User: Here is the target, a hemerythrin family protein from Desulfuromonadia: MALISWSDSLSVKVKQFDDQHKKLVDMVNQLFDAMKAGKGNQVMGDILKSLIQYTQTHFAAEERIMKQYGYPDFEAHKKEHNALVMQVLDLQKQFQEGKAVLTQNVMTFLRDWLSKHIQGDDKKYGVYLNGKGVS
And here is the starting nanobody: QVQLQESGGGLVQAGGSLRLSCVASGRTLSIDIIVWFRQAPGKERKFVAAISDERTLYAESVKGRFTISRDNAKNTVHLQMNSLKPEDTAVYYCHSISSDDPEEYWGKGTQVTVSS
Where does it sit?

Reply: On a helical face, with CDR1 near target Lys78 and Asn82, CDR2 over Met86 and Leu89, and CDR3 near Gln56 and Glu63. Numbering is sequential along each chain, not an antibody scheme. All structures and binding effects here are a model's best guesses, not measurements.

User: Binder Leu57 packs against target Met86, Leu89 and Asp90, while Asp101 grazes target Ala60. Is L57N+D101Q predicted to bind better, worse or the same?

Reply: Far worse, with no reliable pose. Polar asparagine probably suits that greasy patch poorly, though D101Q may contribute.

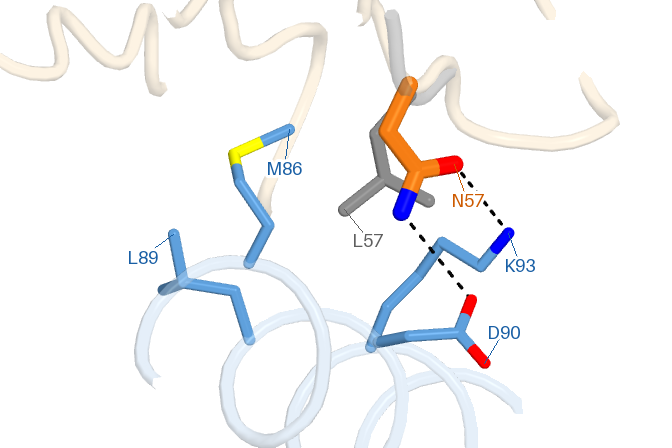
L57N near target Met86, Leu89 and Asp90, with the old side chain gray, the new orange and target residues blue. Here and below, any dashes link polar atoms that lie close in one sampled model; a bond that most other predictions lack is treated as absent in the text.

User: Binder Asp53 brushes target Lys79 and Asn82, and Ser99 hydrogen-bonds to target Glu63 and Lys78. Say we introduce D53L+S99P. Gain, loss or no real change?

Reply: A predicted loss. The pose shifts, Leu53 finds no steady partner, and Pro99 only skims target Lys78 and Asn82. Losing serine's hydroxyl plausibly matters.

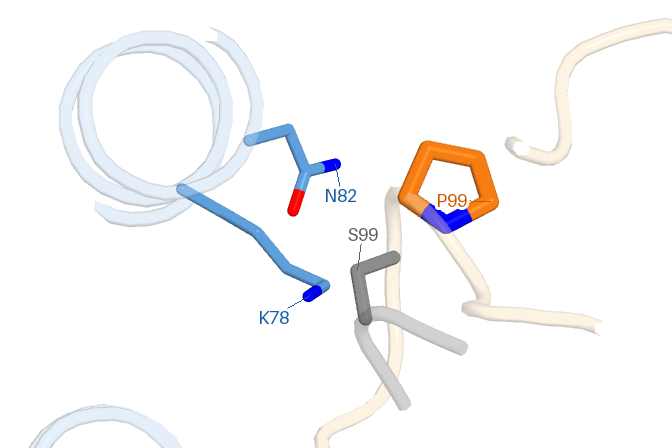
S99P near target Lys78 and Asn82, with the old binder laid onto the new pose.

User: Binder Ile31 rests on target Phe74 and Lys78, its backbone bonding to Asn82. Ile33 covers target Asn82, Val85 and Met86. Tell me plainly whether I31V+I33L helps or harms.

Reply: It harms predicted binding. Val31 has no lasting contact, and Leu33 keeps only target Val85 and Met86. Isoleucine's length and shape may fit better.

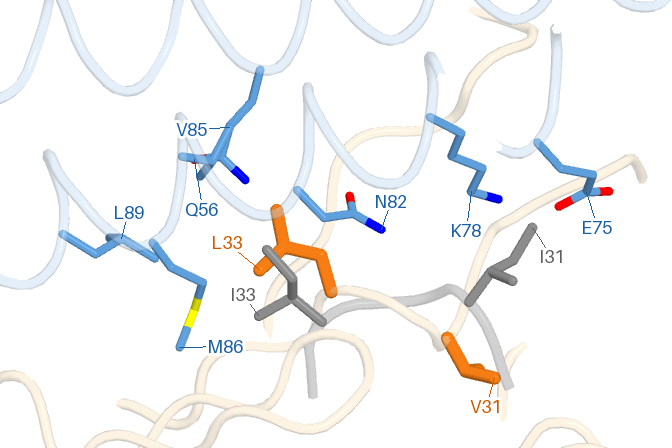
I31V+I33L near target Lys78, Asn82, Val85 and Met86.

User: Binder Ala50 packs against target Met86, which Thr56 just reaches. Does A50L+T56N improve complementarity?

Reply: No, modelled binding worsens. The nanobody sits differently, with Leu50 on target Leu89 and Asn56 unengaged. Leucine may be too bulky here.

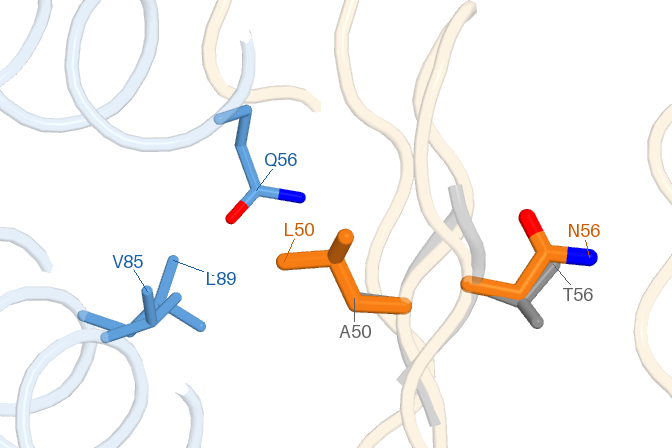
A50L+T56N near target Val85 and Leu89, with the old binder laid onto the new pose.

User: Binder Glu54 has no steady partner, while Arg55 lies on target Met86 and forms a salt bridge with Asp90. What does E54D+R55Y do to affinity?

Reply: It is predicted to reduce it. Asp54 stays unengaged, and Tyr55 keeps the packing but lacks the charge for the bridge, a possible cost.

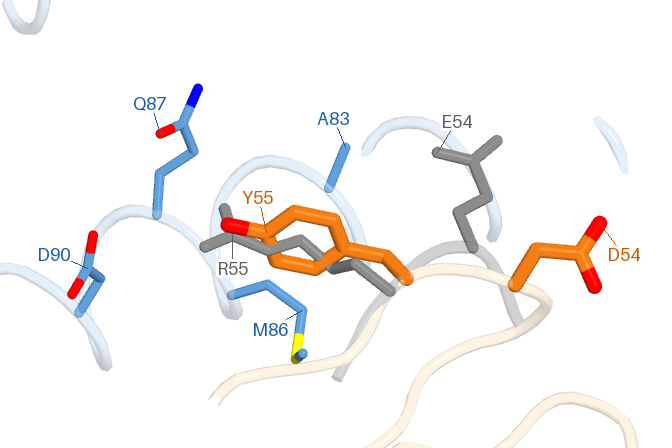
E54D+R55Y near target Met86 and Asp90.

User: Return to binder Ile31, Asp53 and Ser99, around target Lys78 and Asn82. Is I31Q+D53R+S99H predicted to be the better binder?

Reply: No, predicted worse. Arg53 pairs with target Glu75, and His99 hydrogen-bonds to Glu63 and Asn82 while packing on Phe59 and His81. But Gln31 hardly engages and binder Arg55 loses its bridge, which may outweigh those gains.

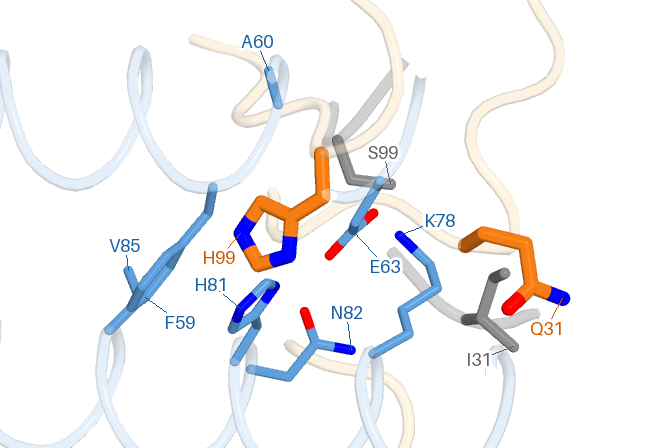
I31Q+S99H near target Phe59, Glu63, His81 and Asn82.

User: Binder Arg55 holds target Met86 and Asp90, and Tyr58 grazes target Lys93. Is R55Y+Y58I better, worse or the same?

Reply: Predicted worse, so the start remains the best design so far. Ile58 still grazes target Lys93, and Tyr55 again keeps only Met86. Both tyrosine designs fall behind, suggesting it suits this position poorly.

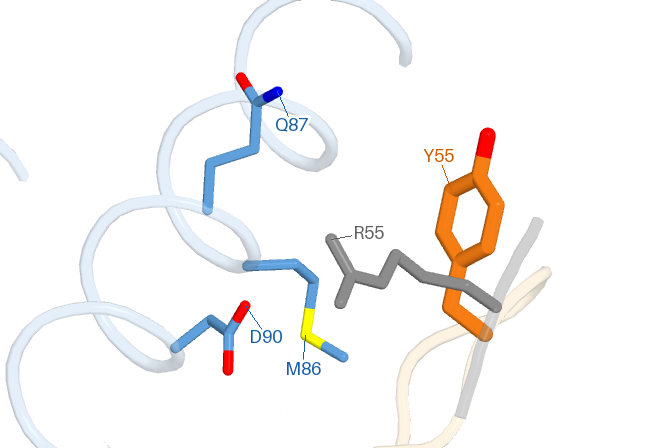
R55Y near target Met86 and Asp90.

User: Binder Leu29 makes no steady contact, and Pro102 brushes target Ala60 and Arg64. With L29V+P102A, gain, loss or no change?

Reply: A predicted gain, making this the best design so far. Val29 stays unengaged, but Ala102 settles onto target Ala60 and Ala61. Binder Asp32 gains a bridge to target Lys78, though Ile31 loosens. Removing proline may let CDR3 lie closer.

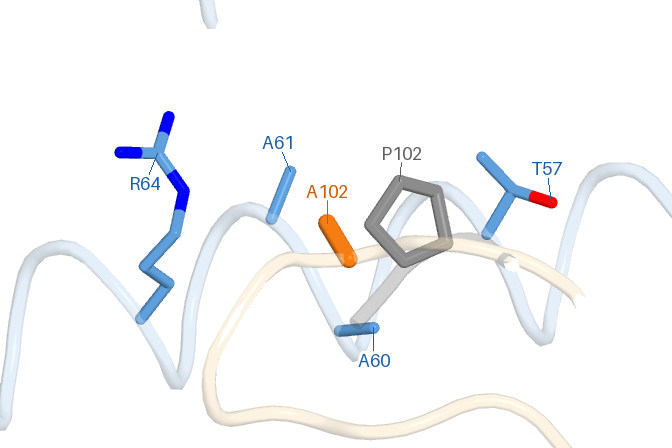
P102A near target Ala60, Ala61 and Arg64.

User: Now binder Ile97 packs on target Gln56 and Thr57, Ser98 skims Ala60, and Ser99 touches Glu63 and hydrogen-bonds to Lys78. Does I97V+S98L+S99T help or harm?

Reply: It helps in the prediction, and all three carry forward. Val97 and Leu98 keep their predecessors' contacts. Thr99 hydrogen-bonds to target Glu63 and Lys78 and packs on Phe74. Keeping a hydroxyl while adding a methyl plausibly helps, though no design isolates it.

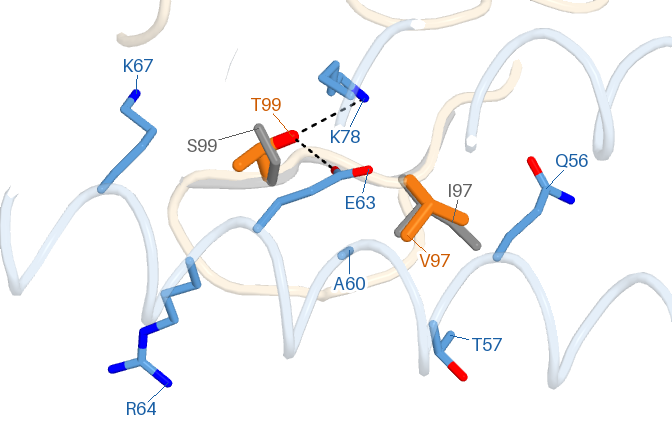
I97V+S99T near target Gln56, Thr57, Glu63 and Lys78.

User: Neither binder Ile34 nor Glu103 steadily touches the target. Does I34V+E103Q improve the fit?

Reply: Yes, predicted binding improves, making this the best design so far. Neither new residue engages the target, so contacts don't explain it.

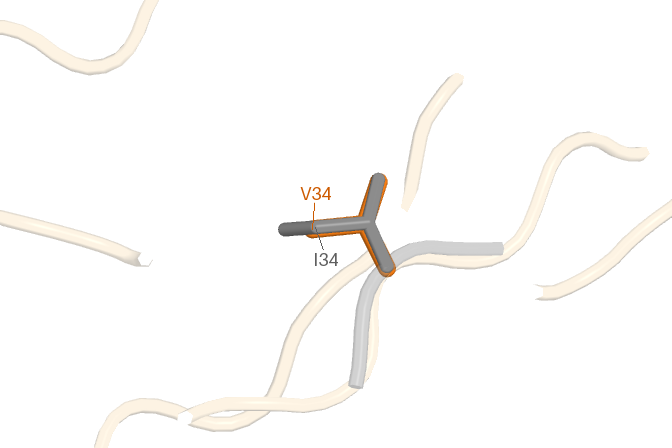
I34V, with no target residue close enough to draw.

User: Binder Asp32 bridges to target Lys78 but sits near like-charged Glu63. Glu54 now pairs with target Lys79, and Thr99 holds target Glu63, Lys78 and Phe74. What does D32M+E54Y+T99L do to affinity?

Reply: It sharply reduces predicted affinity. Met32 disengages, Tyr54 packs on target Ala83 and bonds to its backbone, and Leu99 merely grazes Ala60. Stripping polar partners from the target's lysines probably hurts.

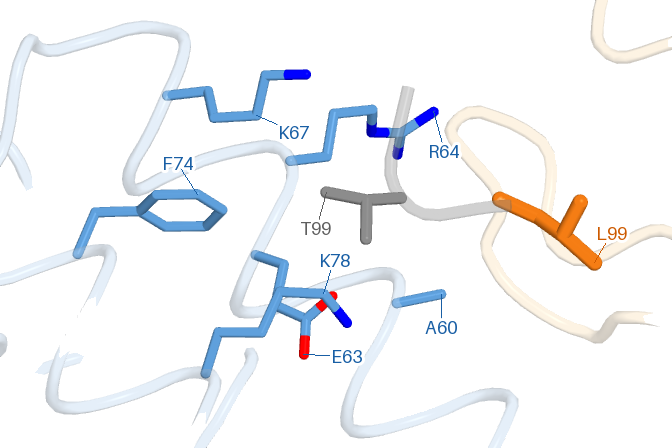
T99L near target Ala60, Glu63, Phe74 and Lys78.

User: Binder Arg55 bridges to target Asp90. Asp100 bridges to target Lys67 and makes a backbone hydrogen bond with Arg64. Is R55K+D100E predicted to be the better binder?

Reply: No, predicted comparable, and it isn't kept. Lys55 packs on target Met86 and Glu100 retains the backbone bond, but both bridges vanish. Neither seems essential, although new contacts, such as binder Val35 on target Leu89, may compensate.

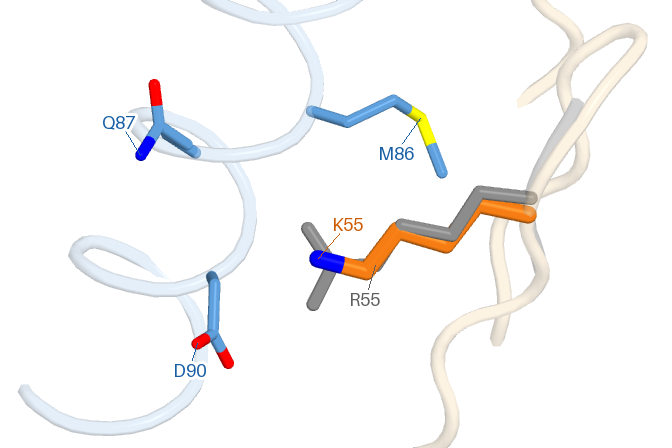
R55K near target Met86 and Asp90.

User: Binder Ile31 packs on target Phe74 and Lys78, and Val97 on target Gln56 and Thr57. Is I31Y+V97Y better, worse or the same?

Reply: Far worse, by prediction. Tyr31 keeps target Lys78 but loses Phe74. Tyr97 keeps its packing and adds hydrogen bonds to target Thr57 and the Gln53 backbone. Contacts hardly explain so large a drop, though the rings may crowd the interface.

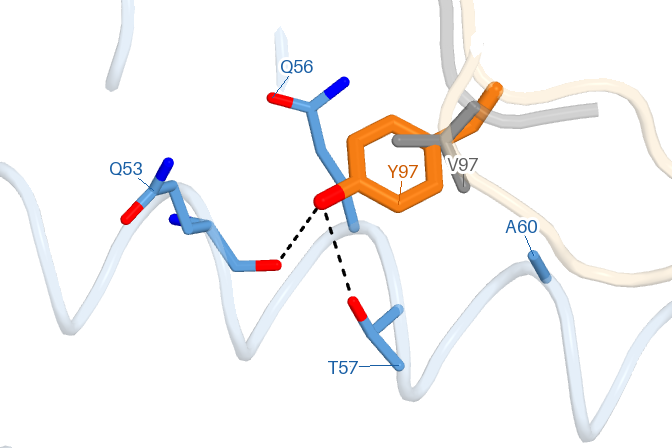
V97Y near target Gln53, Gln56 and Thr57.

User: Binder Leu57 now lies against target Leu89, Asp90 and Lys93, and His95 just reaches target Gln56. Say we try L57Y+H95K. Gain, loss or no change?

Reply: A large predicted loss, without a dependable pose. Tyrosine may be too big for leucine's place, but lysine could also be responsible.

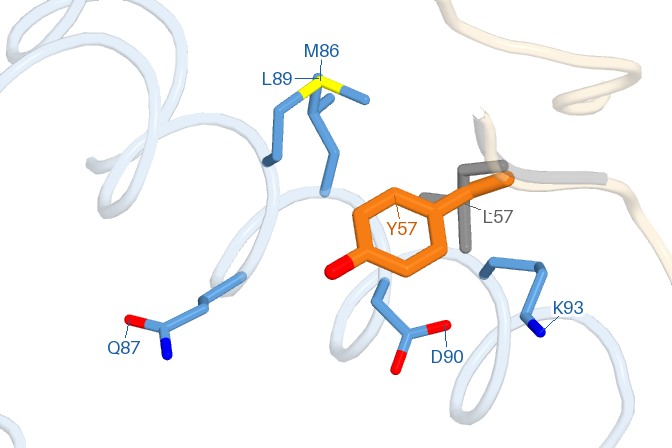
L57Y near target Leu89, Asp90 and Lys93.

User: Alongside that same Leu57, binder Asp101 brushes target Arg64, and Ala102 rests on target Ala60 and Ala61. Does L57Y+D101N+A102K help or harm?

Reply: It greatly harms predicted binding, and the pose is again uncertain. Every design replacing Leu57 ends this way, which suggests it is an anchor, though it never changes alone.

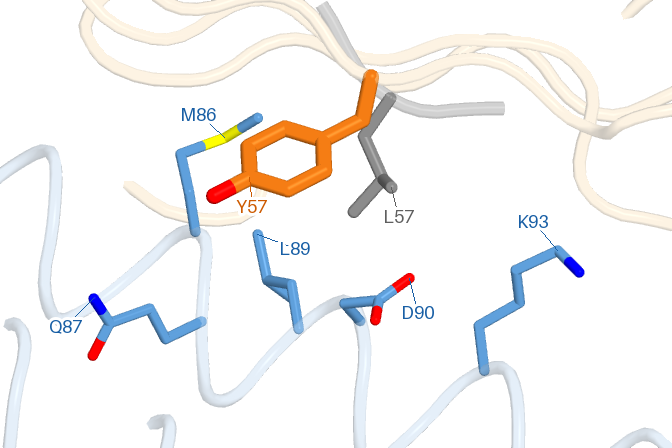
L57Y near target Met86, Leu89 and Lys93.

User: Binder Asp100 engages target Arg64 and Lys67, and Ala102 the two target alanines. Does D100Y+A102Q improve complementarity?

Reply: No, modelled binding worsens greatly. Gln102 keeps the packing and Tyr100 the backbone bond, but the bridge to target Lys67 goes and binder Ile31 loosens. R55K+D100E tolerates those same losses, so added bulk or the missing negative charge may matter more.

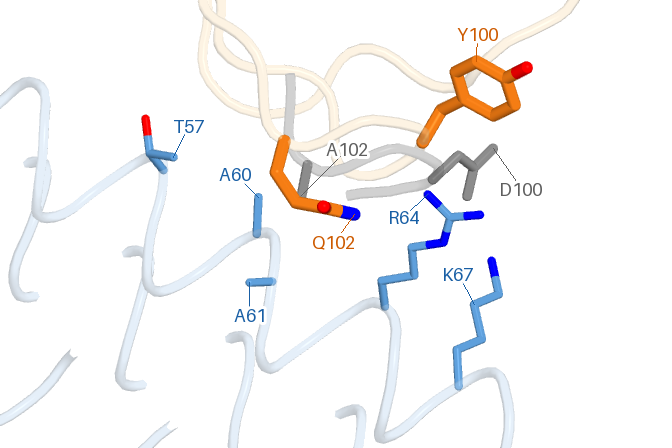
D100Y+A102Q near target Ala60, Ala61, Arg64 and Lys67.

User: Which design is best overall?

Reply: The one carrying L29V+I34V+I97V+S98L+S99T+P102A+E103Q, predicted to bind far better than the start, with a confidently modelled interface.
Its sequence is: QVQLQESGGGLVQAGGSLRLSCVASGRTVSIDIVVWFRQAPGKERKFVAAISDERTLYAESVKGRFTISRDNAKNTVHLQMNSLKPEDTAVYYCHSVLTDDAQEYWGKGTQVTVSS

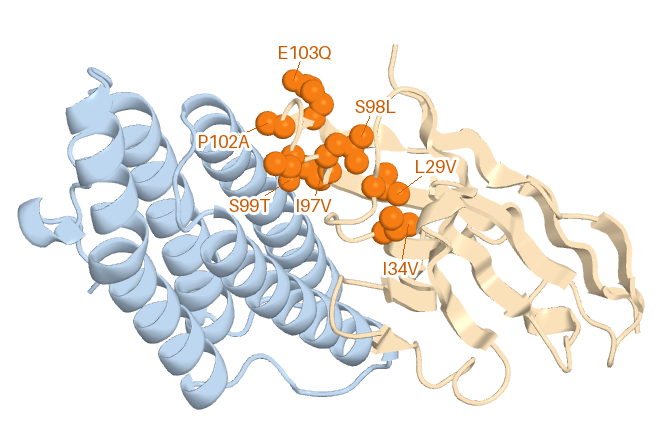
The final complex, target pale blue and binder pale orange, with changed side chains as orange spheres.

User: What does this target want from a binder?

Reply: The predictions favor aliphatic side chains on the patch around target Val85, Met86 and Leu89: binder Ile33, small Ala50 and especially Leu57, with Arg55 or perhaps lysine alongside. They also favor binder Ile31 against target Phe74, and acidic Asp32, Asp53 and Glu54 facing target Lys78 and Lys79.

In CDR3, they favor compact residues: Val97 on target Gln56 and Thr57, a hydroxyl at binder position 99 for target Glu63 and Lys78, an acid at 100 near target Lys67, and Ala102 on the target's alanines.

They disfavor replacing Leu57, stripping the lysines of polar partners, and bulky substitutions at the interface, especially tyrosine, even when these add contacts. Since the mutations come in groups, each single-position preference remains an inference.